A nanobody against ribosomal protein S10

The target is ribosomal protein S10 from an unclassified Nitzschia, possibly just one domain of it: MEEIIVNRVRVRIESYNHRSLNFAQKYIINTLKISSKILFINLISLPMTKKIYCVLRSPHVDKDSREHFEIRTHKRILDIYYNSKFNIVNFFDFINLNLSPEIFFRVIAI

The starting binder is a 120-residue nanobody: QVQLQESGGGLVQPGGSLRLSCAASGSISVIMLMGWYRQAPGKQREQVATINAFGHTDYADSVKGRFTISRDNAKNTVYLQMNSLKPEDTAVYYCNAIFLDRDGPVDESWGQGTQVTVSS

Predicted complex (target, then binder):
Amino acid sequence: MEEIIVNRVRVRIESYNHRSLNFAQKYIINTLKISSKILFINLISLPMTKKIYCVLRSPHVDKDSREHFEIRTHKRILDIYYNSKFNIVNFFDFINLNLSPEIFFRVIAI
Amino acid sequence: QVQLQESGGGLVQPGGSLRLSCAASGSISVIMLMGWYRQAPGKQREQVATINAFGHTDYADSVKGRFTISRDNAKNTVYLQMNSLKPEDTAVYYCNAIFLDRDGPVDESWGQGTQVTVSS
């Protein structure tokens, strides 16, 4: 009788582009679901972070002509529960080659 | 604690059909995998069919095309439809679940077993 050993890994993905992050999230989840060795995936949306920058648009502007730019970082956590026979390292290598460059992908230690 | 209640076993003639049910109750956050195993006298317990949280099924070669596993998530219940039964399907059938406990850990539970006998 084969014993099923369940492993867990946590993955964090971030992007400045909300649409790109949604697409990457769907891509990762759908790719994982192909394998019967993936047992469960928990998705956690983290609070967005925002940084505001003040810059001058023209060399001859006063303070009333300044522009403000904001950069928003969108964040997701995926908890992946999988059969220990699934090669999670090969999956991460595959994903790293195929994700859009605007996606920041990292594995958080167990 | 998770408890599994099996039902639907019995005696049937070759070529007949049975439907097994297994209902899970207790402190469950999510059932990650449910399924059926069987053990014939003098043999090791073997996997018959499993279904994961995404609906992905896996069948033993000996039952492919004859048995169908399905899941009712609202009732935390898994069903095994057994058609075209053969004498070699005679065994005690056990329900199994791998789940995430409400308090966090991954855990496993087994049913008590239900006898299926296929005899002319």

Residues are numbered sequentially along each chain, not by an antibody scheme. All structures and binding effects here come from prediction, with nothing measured at the bench.

The site takes in the target's helical Lys33, the loop after it, and a largely hydrophobic strand running from Leu39 to Ile41, together with Val6 and Tyr81 on other strands and Met1 and Ile4 near the amino terminus. At the outset, the binder's CDR2 lies along the stretch from Lys33 to Ile41, CDR1 meets Leu39, Phe40 and Tyr81, CDR3 covers Ile4, Val6 and Tyr81, and the framework touches Met1. Every replacement is made in the binder, and each mutant is built on and compared with the incumbent, the best design so far.

The first mutant pairs p.Phe54Ser in CDR2 with p.Leu100Lys in CDR3 and is predicted to impair binding severely. In the incumbent, Phe54 rests against the target's Lys33, Ile38, Phe40 and Ile41, and Leu100 against its Tyr81. The mutant cannot be placed reliably on the target. Serine gives up a broad nonpolar surface and lysine brings a charge to a hydrophobic contact, so either could be responsible.

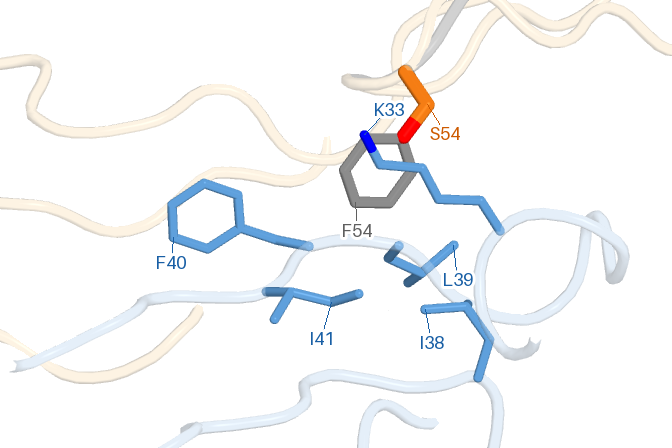
The p.Phe54Ser replacement, laid onto the incumbent's pose near Lys33, Ile38, Phe40 and Ile41, with the old side chain gray, the new one orange and target residues blue. Throughout, dashed lines are the polar contacts of just the one model drawn; the description keeps to bonds found in a majority of the models.

Combining p.Phe54Asp and p.His56Asn in CDR2 with p.Val106Pro in CDR3 is also predicted to impair binding. Besides the Phe54 ring, this alters His56, which touches the target's Ser36, and Val106, which sits on its Val6 and Tyr81. No dependable pose emerges. A carboxylate among nonpolar side chains is a plausible liability, as is a proline constraining CDR3, but their effects cannot be separated.

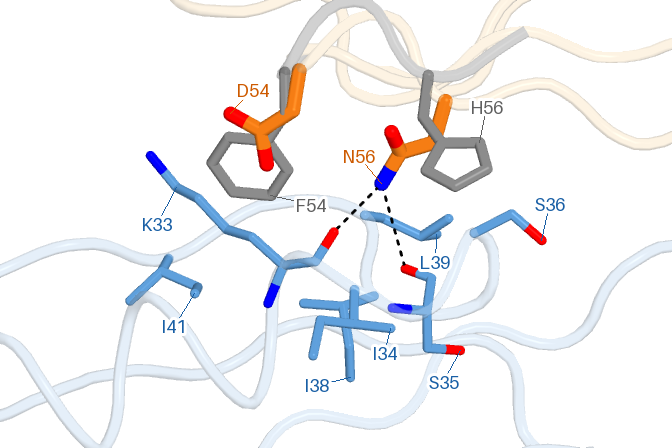
The p.Phe54Asp and p.His56Asn replacements, with target residues including Lys33, Ser36, Ile38 and Ile41.

Together, p.Ala53Ile and p.Phe54Tyr in CDR2 are predicted to improve binding, and this mutant becomes the incumbent. Ile53 only grazes the target's Leu39 and Phe40, as alanine did. Tyr54 no longer packs against Ile38 but stays on Lys33 and Phe40, and it now forms a hydrogen bond to the target backbone at Ile41. An aromatic ring with a polar tip is an attractive explanation, though Ile53 may share the credit.

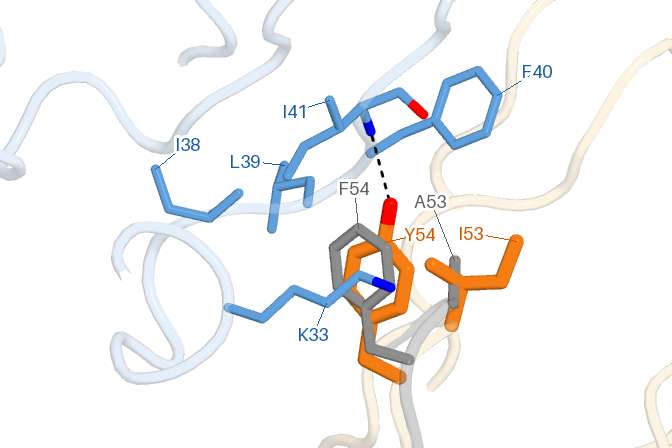
The p.Phe54Tyr and p.Ala53Ile replacements beside the target's Lys33 and Ile38 to Ile41.

On its own, p.Val106Ile in CDR3 leaves predicted binding essentially unchanged and is not kept. Isoleucine lies against the target's Val6 and Tyr81 just as valine does. The patch apparently has room for the extra carbon without rewarding it.

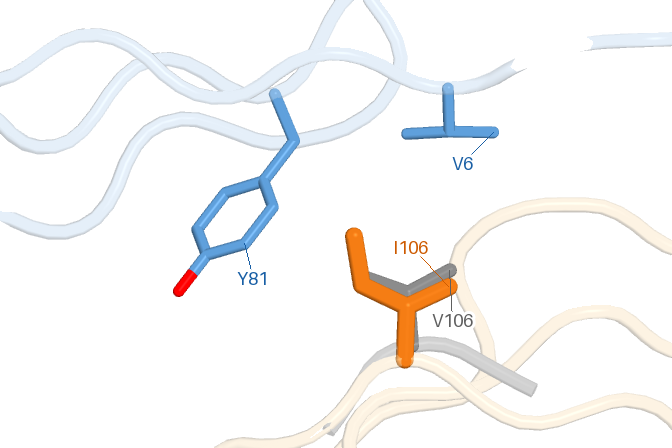
The p.Val106Ile replacement next to the target's Val6 and Tyr81.

In CDR1, p.Leu33Phe is predicted to impair binding greatly. The binder's Leu33 only brushes the target's Ile4 and Leu39, whereas phenylalanine packs against both, so the contacts alone do not explain the loss. Perhaps the rigid ring fits poorly here or disturbs the neighboring loops.

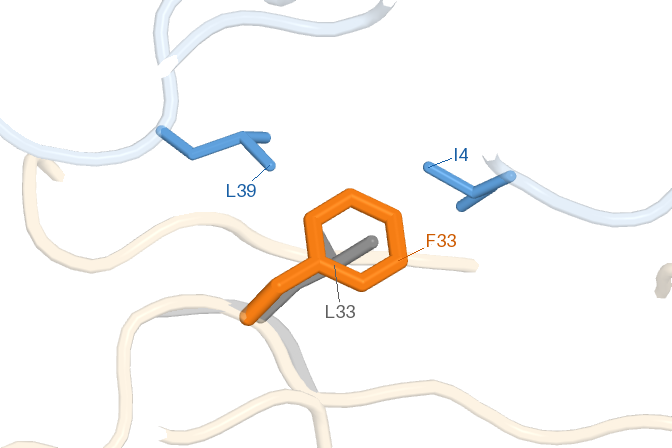
The p.Leu33Phe replacement with the target's Ile4 and Leu39.

A large impairment of binding is predicted for p.Met32Leu in CDR1 combined with p.Tyr54Gln. Met32 normally fits against the target's Leu39, Phe40 and Tyr81, and Tyr54 supplies both packing and its backbone hydrogen bond. The mutant has no trustworthy pose. Glutamine can hydrogen bond but offers no aromatic face, and branched leucine may not follow the path of a flexible methionine.

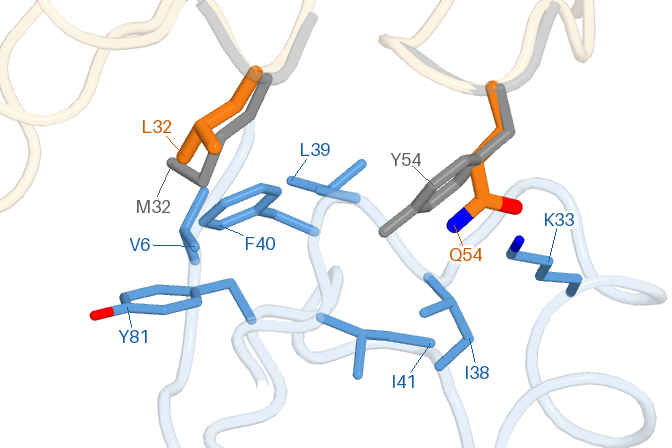
The p.Tyr54Gln and p.Met32Leu replacements, with target residues including Lys33, Leu39, Phe40, Ile41 and Tyr81.

At the same two positions, p.Met32Trp with p.Tyr54Gly is likewise predicted to impair binding heavily. Again the complex cannot be modelled with confidence. Tryptophan may crowd the space by the target's Leu39, Phe40 and Tyr81, while glycine removes the side chain that reached Lys33, Phe40 and Ile41. With Tyr54 lost both times, neither mutant shows how much Met32 itself matters.

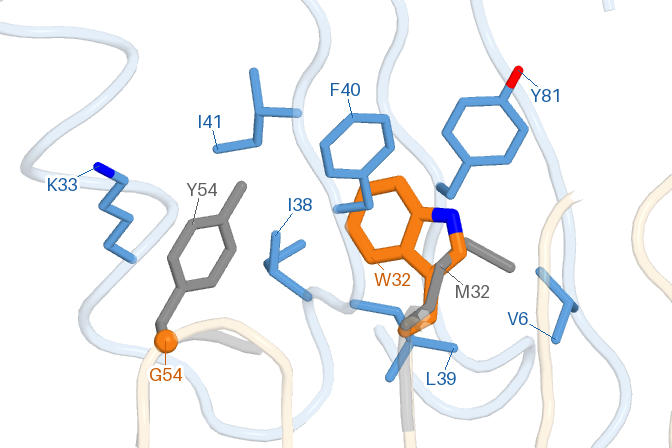
The p.Met32Trp and p.Tyr54Gly replacements, laid onto the incumbent's pose near Lys33, Leu39, Phe40, Ile41 and Tyr81.

The single CDR2 replacement p.Asn52Asp is predicted to impair binding sharply. Asn52 forms a hydrogen bond to the target backbone at Ile38, and with aspartate there the binder finds no convincing pose. The two side chains have almost the same shape, but aspartate is charged and cannot donate a hydrogen bond. The likely reading is that this stretch of backbone needs the amide as a donor.

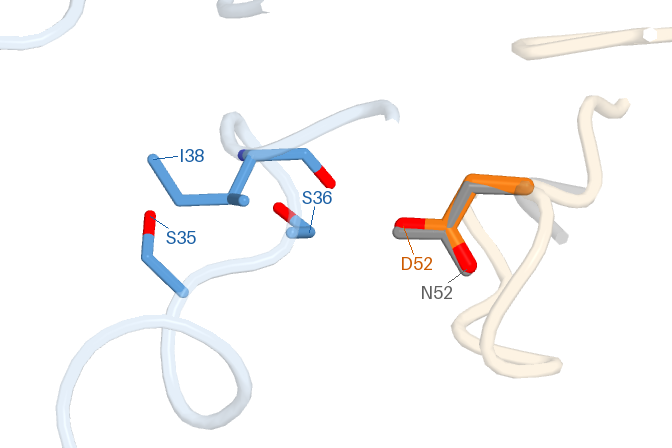
The p.Asn52Asp replacement, laid onto the incumbent's pose beside Ser35, Ser36 and Ile38.

Predicted binding hardly moves with p.Leu100Pro in CDR3, and the incumbent stays. Proline makes only glancing contact with the target's Tyr81, where leucine packed. The binder's Ile98 also loses its contact with Val6, and Val106 its contact with Tyr81. That this costs so little suggests the precise packing of CDR3 is negotiable.

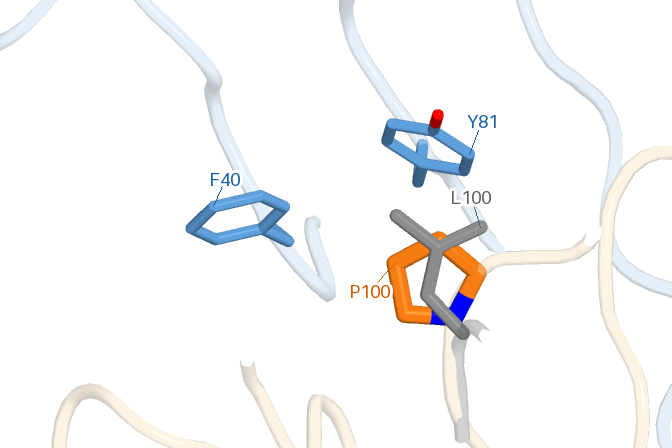
The p.Leu100Pro replacement near the target's Phe40 and Tyr81.

The mutant carrying p.Val30Gly in CDR1, p.Asn52Pro and p.Leu100Ile is predicted to impair binding severely. The original residues meet the target's Phe40, Ile38 backbone and Tyr81 respectively, and the new ones yield no reliable pose. Proline, like aspartate, cannot donate a hydrogen bond, which makes position 52 the leading suspect, although stripping the valine from Phe40 could contribute.

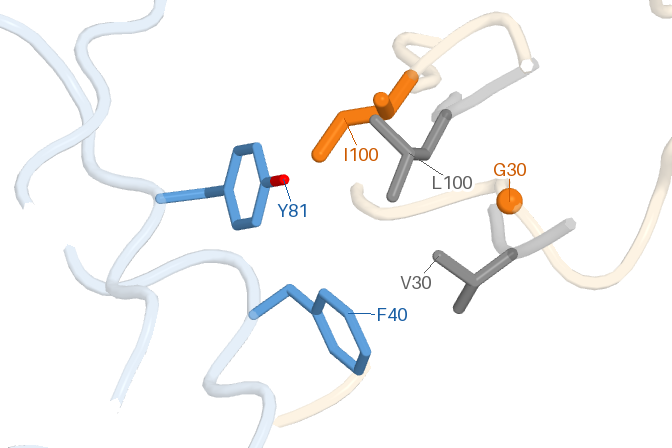
The p.Leu100Ile and p.Val30Gly replacements, laid onto the incumbent's pose by Phe40 and Tyr81.

With p.Leu33Gly alone, the prediction is a major impairment of binding. The leucine's contact with the target's Ile4 and Leu39 is light, yet without it no credible pose remains. Since phenylalanine also fares badly, the position seems to need a side chain of about leucine's size, possibly to support the binder's own loops as much as to touch the target.

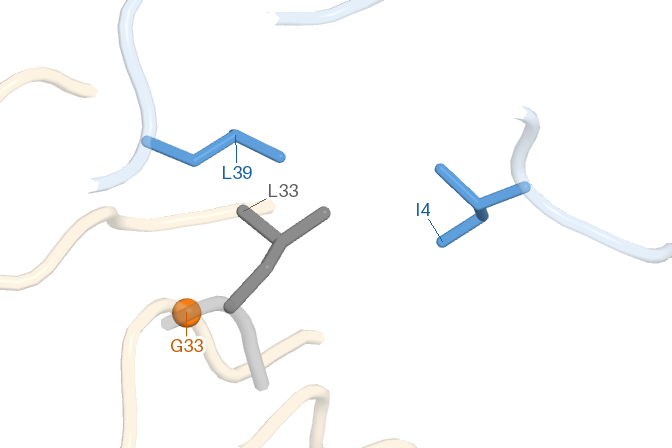
The p.Leu33Gly replacement near the target's Ile4 and Leu39.

Tried by itself, p.His56Asn is predicted to improve binding and is carried forward. In the incumbent, His56 touches the target's Ser36 and forms a hydrogen bond to its backbone at Lys33. Asn56 lacks that bond in this model but settles against both Ser35 and Ser36, while the binder's Leu33 closes onto Leu39. A compact polar side chain may simply suit this serine-bearing loop better. The earlier loss with this replacement therefore probably came from its companions, Asp54 and Pro106.

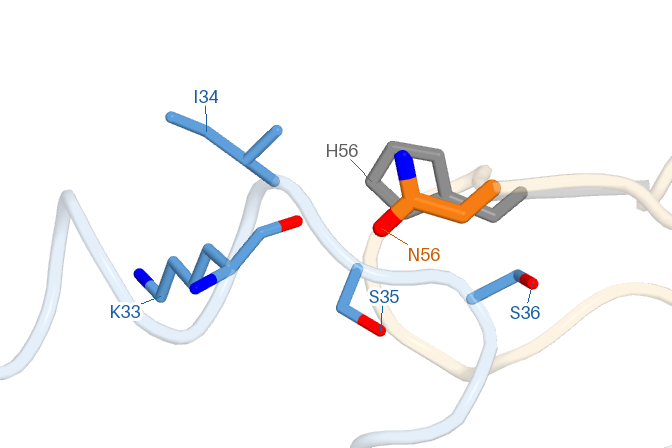
The p.His56Asn replacement beside the target's Lys33, Ile34, Ser35 and Ser36.

Making p.Ile53Lys and p.Tyr54Trp together is predicted to impair binding by a wide margin. Lys53 packs against the target's Phe40, as Ile53 does in the current incumbent. Trp54 spreads across Lys33 and the run from Ile38 to Ile41, but the hydrogen bond to the Ile41 backbone is gone. The loss could reflect that missing bond, an oversized ring, or a new positive charge near a lysine-bearing part of the target.

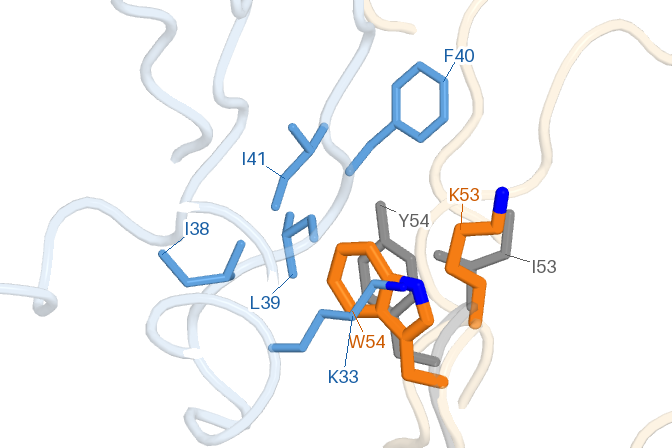
The p.Tyr54Trp and p.Ile53Lys replacements with the target's Lys33 and Ile38 to Ile41.

The combination of p.Thr57Pro and p.Asp58Glu in CDR2 with p.Val106Ile is predicted to improve binding, and all three enter the incumbent. Pro57 skims the target's Ser36 as threonine did, and Ile106 keeps valine's contacts with Val6 and Tyr81. Asp58 also only skimmed Ser36, but the longer Glu58 reaches the target's Lys37 and forms a salt bridge. The binder's Asn52 gains a hydrogen bond to the Ser35 backbone, while Asn56 slips off that serine. As Ile106 made no difference alone, the gain probably lies in CDR2, through the salt bridge, stiffening by proline, or both.

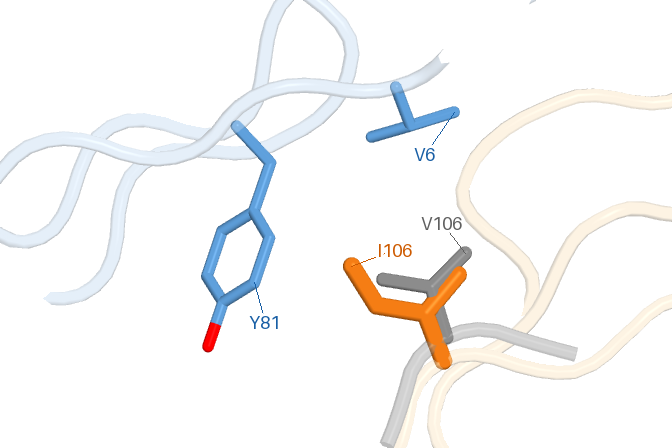
The p.Val106Ile replacement against the target's Val6 and Tyr81.

In CDR3, p.Gly104Gln with the reversion p.Ile106Val has no appreciable effect on predicted binding, so neither is adopted. Gly104 has no lasting contact with the target, and glutamine merely brushes Tyr81. Valine covers Val6 and Tyr81 as isoleucine does, and the binder's Tyr54 picks up some packing on Ile41. Once more, the two branched residues look interchangeable at position 106.

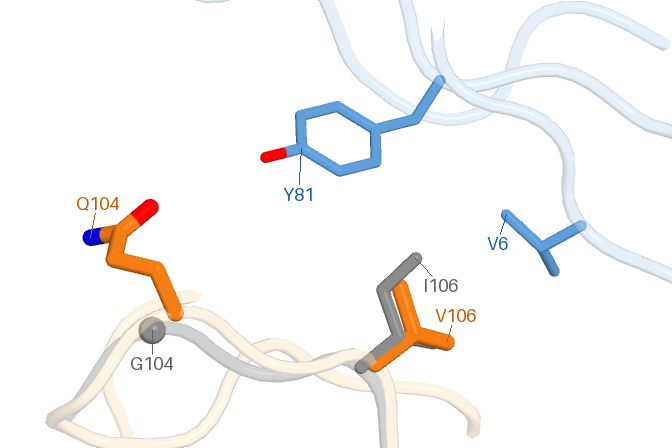
The p.Ile106Val and p.Gly104Gln replacements near the target's Val6 and Tyr81.

Binding is predicted to be greatly impaired by p.Leu33Arg together with p.Tyr54Gly. Leu33 by now packs against the target's Ile4 and Leu39, an unpromising setting for a long charged side chain, and glycine forfeits the tyrosine's ring and its bond to Ile41. The mutant adopts no well-defined pose, and either replacement might be enough to cause that.

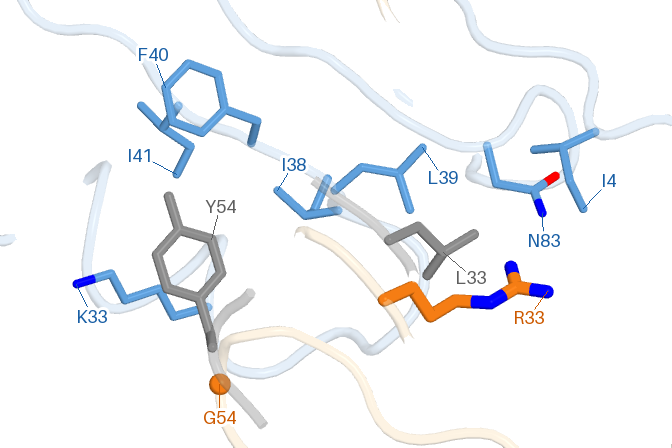
The p.Tyr54Gly and p.Leu33Arg replacements, with target residues including Ile4, Lys33, Leu39, Phe40 and Ile41.

The lone replacement p.Glu58Leu is predicted to impair binding, and the incumbent stands. Leucine cannot pair with the target's Lys37 and is left just grazing Ser36. This isolates position 58 and supports the inference that the salt bridge contributes.

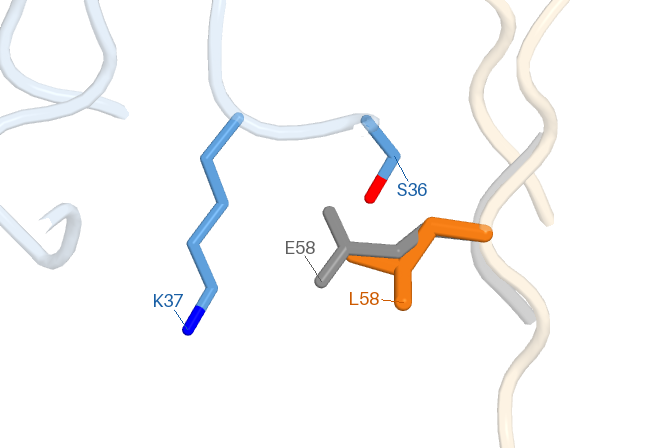
The p.Glu58Leu replacement beside the target's Ser36 and Lys37.

The best design overall carries p.Ala53Ile, p.Phe54Tyr, p.His56Asn, p.Thr57Pro, p.Asp58Glu and p.Val106Ile: QVQLQESGGGLVQPGGSLRLSCAASGSISVIMLMGWYRQAPGKQREQVATINIYGNPEYADSVKGRFTISRDNAKNTVYLQMNSLKPEDTAVYYCNAIFLDRDGPIDESWGQGTQVTVSS

It is predicted to bind far better than the starting nanobody, although confidence in the modelled interface is only moderate.

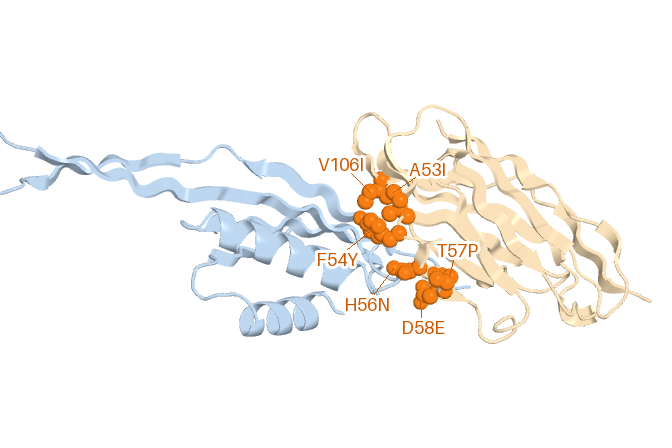
The whole final complex, with the target pale blue, the binder pale orange and the side chains that differ from the start as orange spheres.

The predictions favor a binder whose CDR2 matches the target's exposed backbone and charge from Lys33 to Ile41. That means asparagine at binder position 52, bonding to the Ser35 and Ile38 backbone, and tyrosine at 54, lying on Lys33 and Phe40 and bonding to Ile41. It also means asparagine at 56, which in the final model touches Ser36 and bonds to the Lys33 backbone, and glutamate at 58, reaching Lys37. Ile53 and Pro57 accompany predicted gains, but their own contributions are unresolved.

The rest of the site favors aliphatic side chains. In CDR1, the binder's Val30, Met32 and Leu33 cover the target's Ile4, Leu39, Phe40 and Tyr81, with Leu33 especially sensitive to size. In CDR3, Ile98, Leu100 and Ile106 cover Ile4, Val6, Phe40 and Tyr81 with more latitude, since proline serves at 100 and valine at 106. The predictions argue against losing the amide at 52, enlarging or removing Leu33, and giving up the charge at 58. They also discourage anything but tyrosine or phenylalanine at 54, though the alternatives there were only tried alongside other replacements.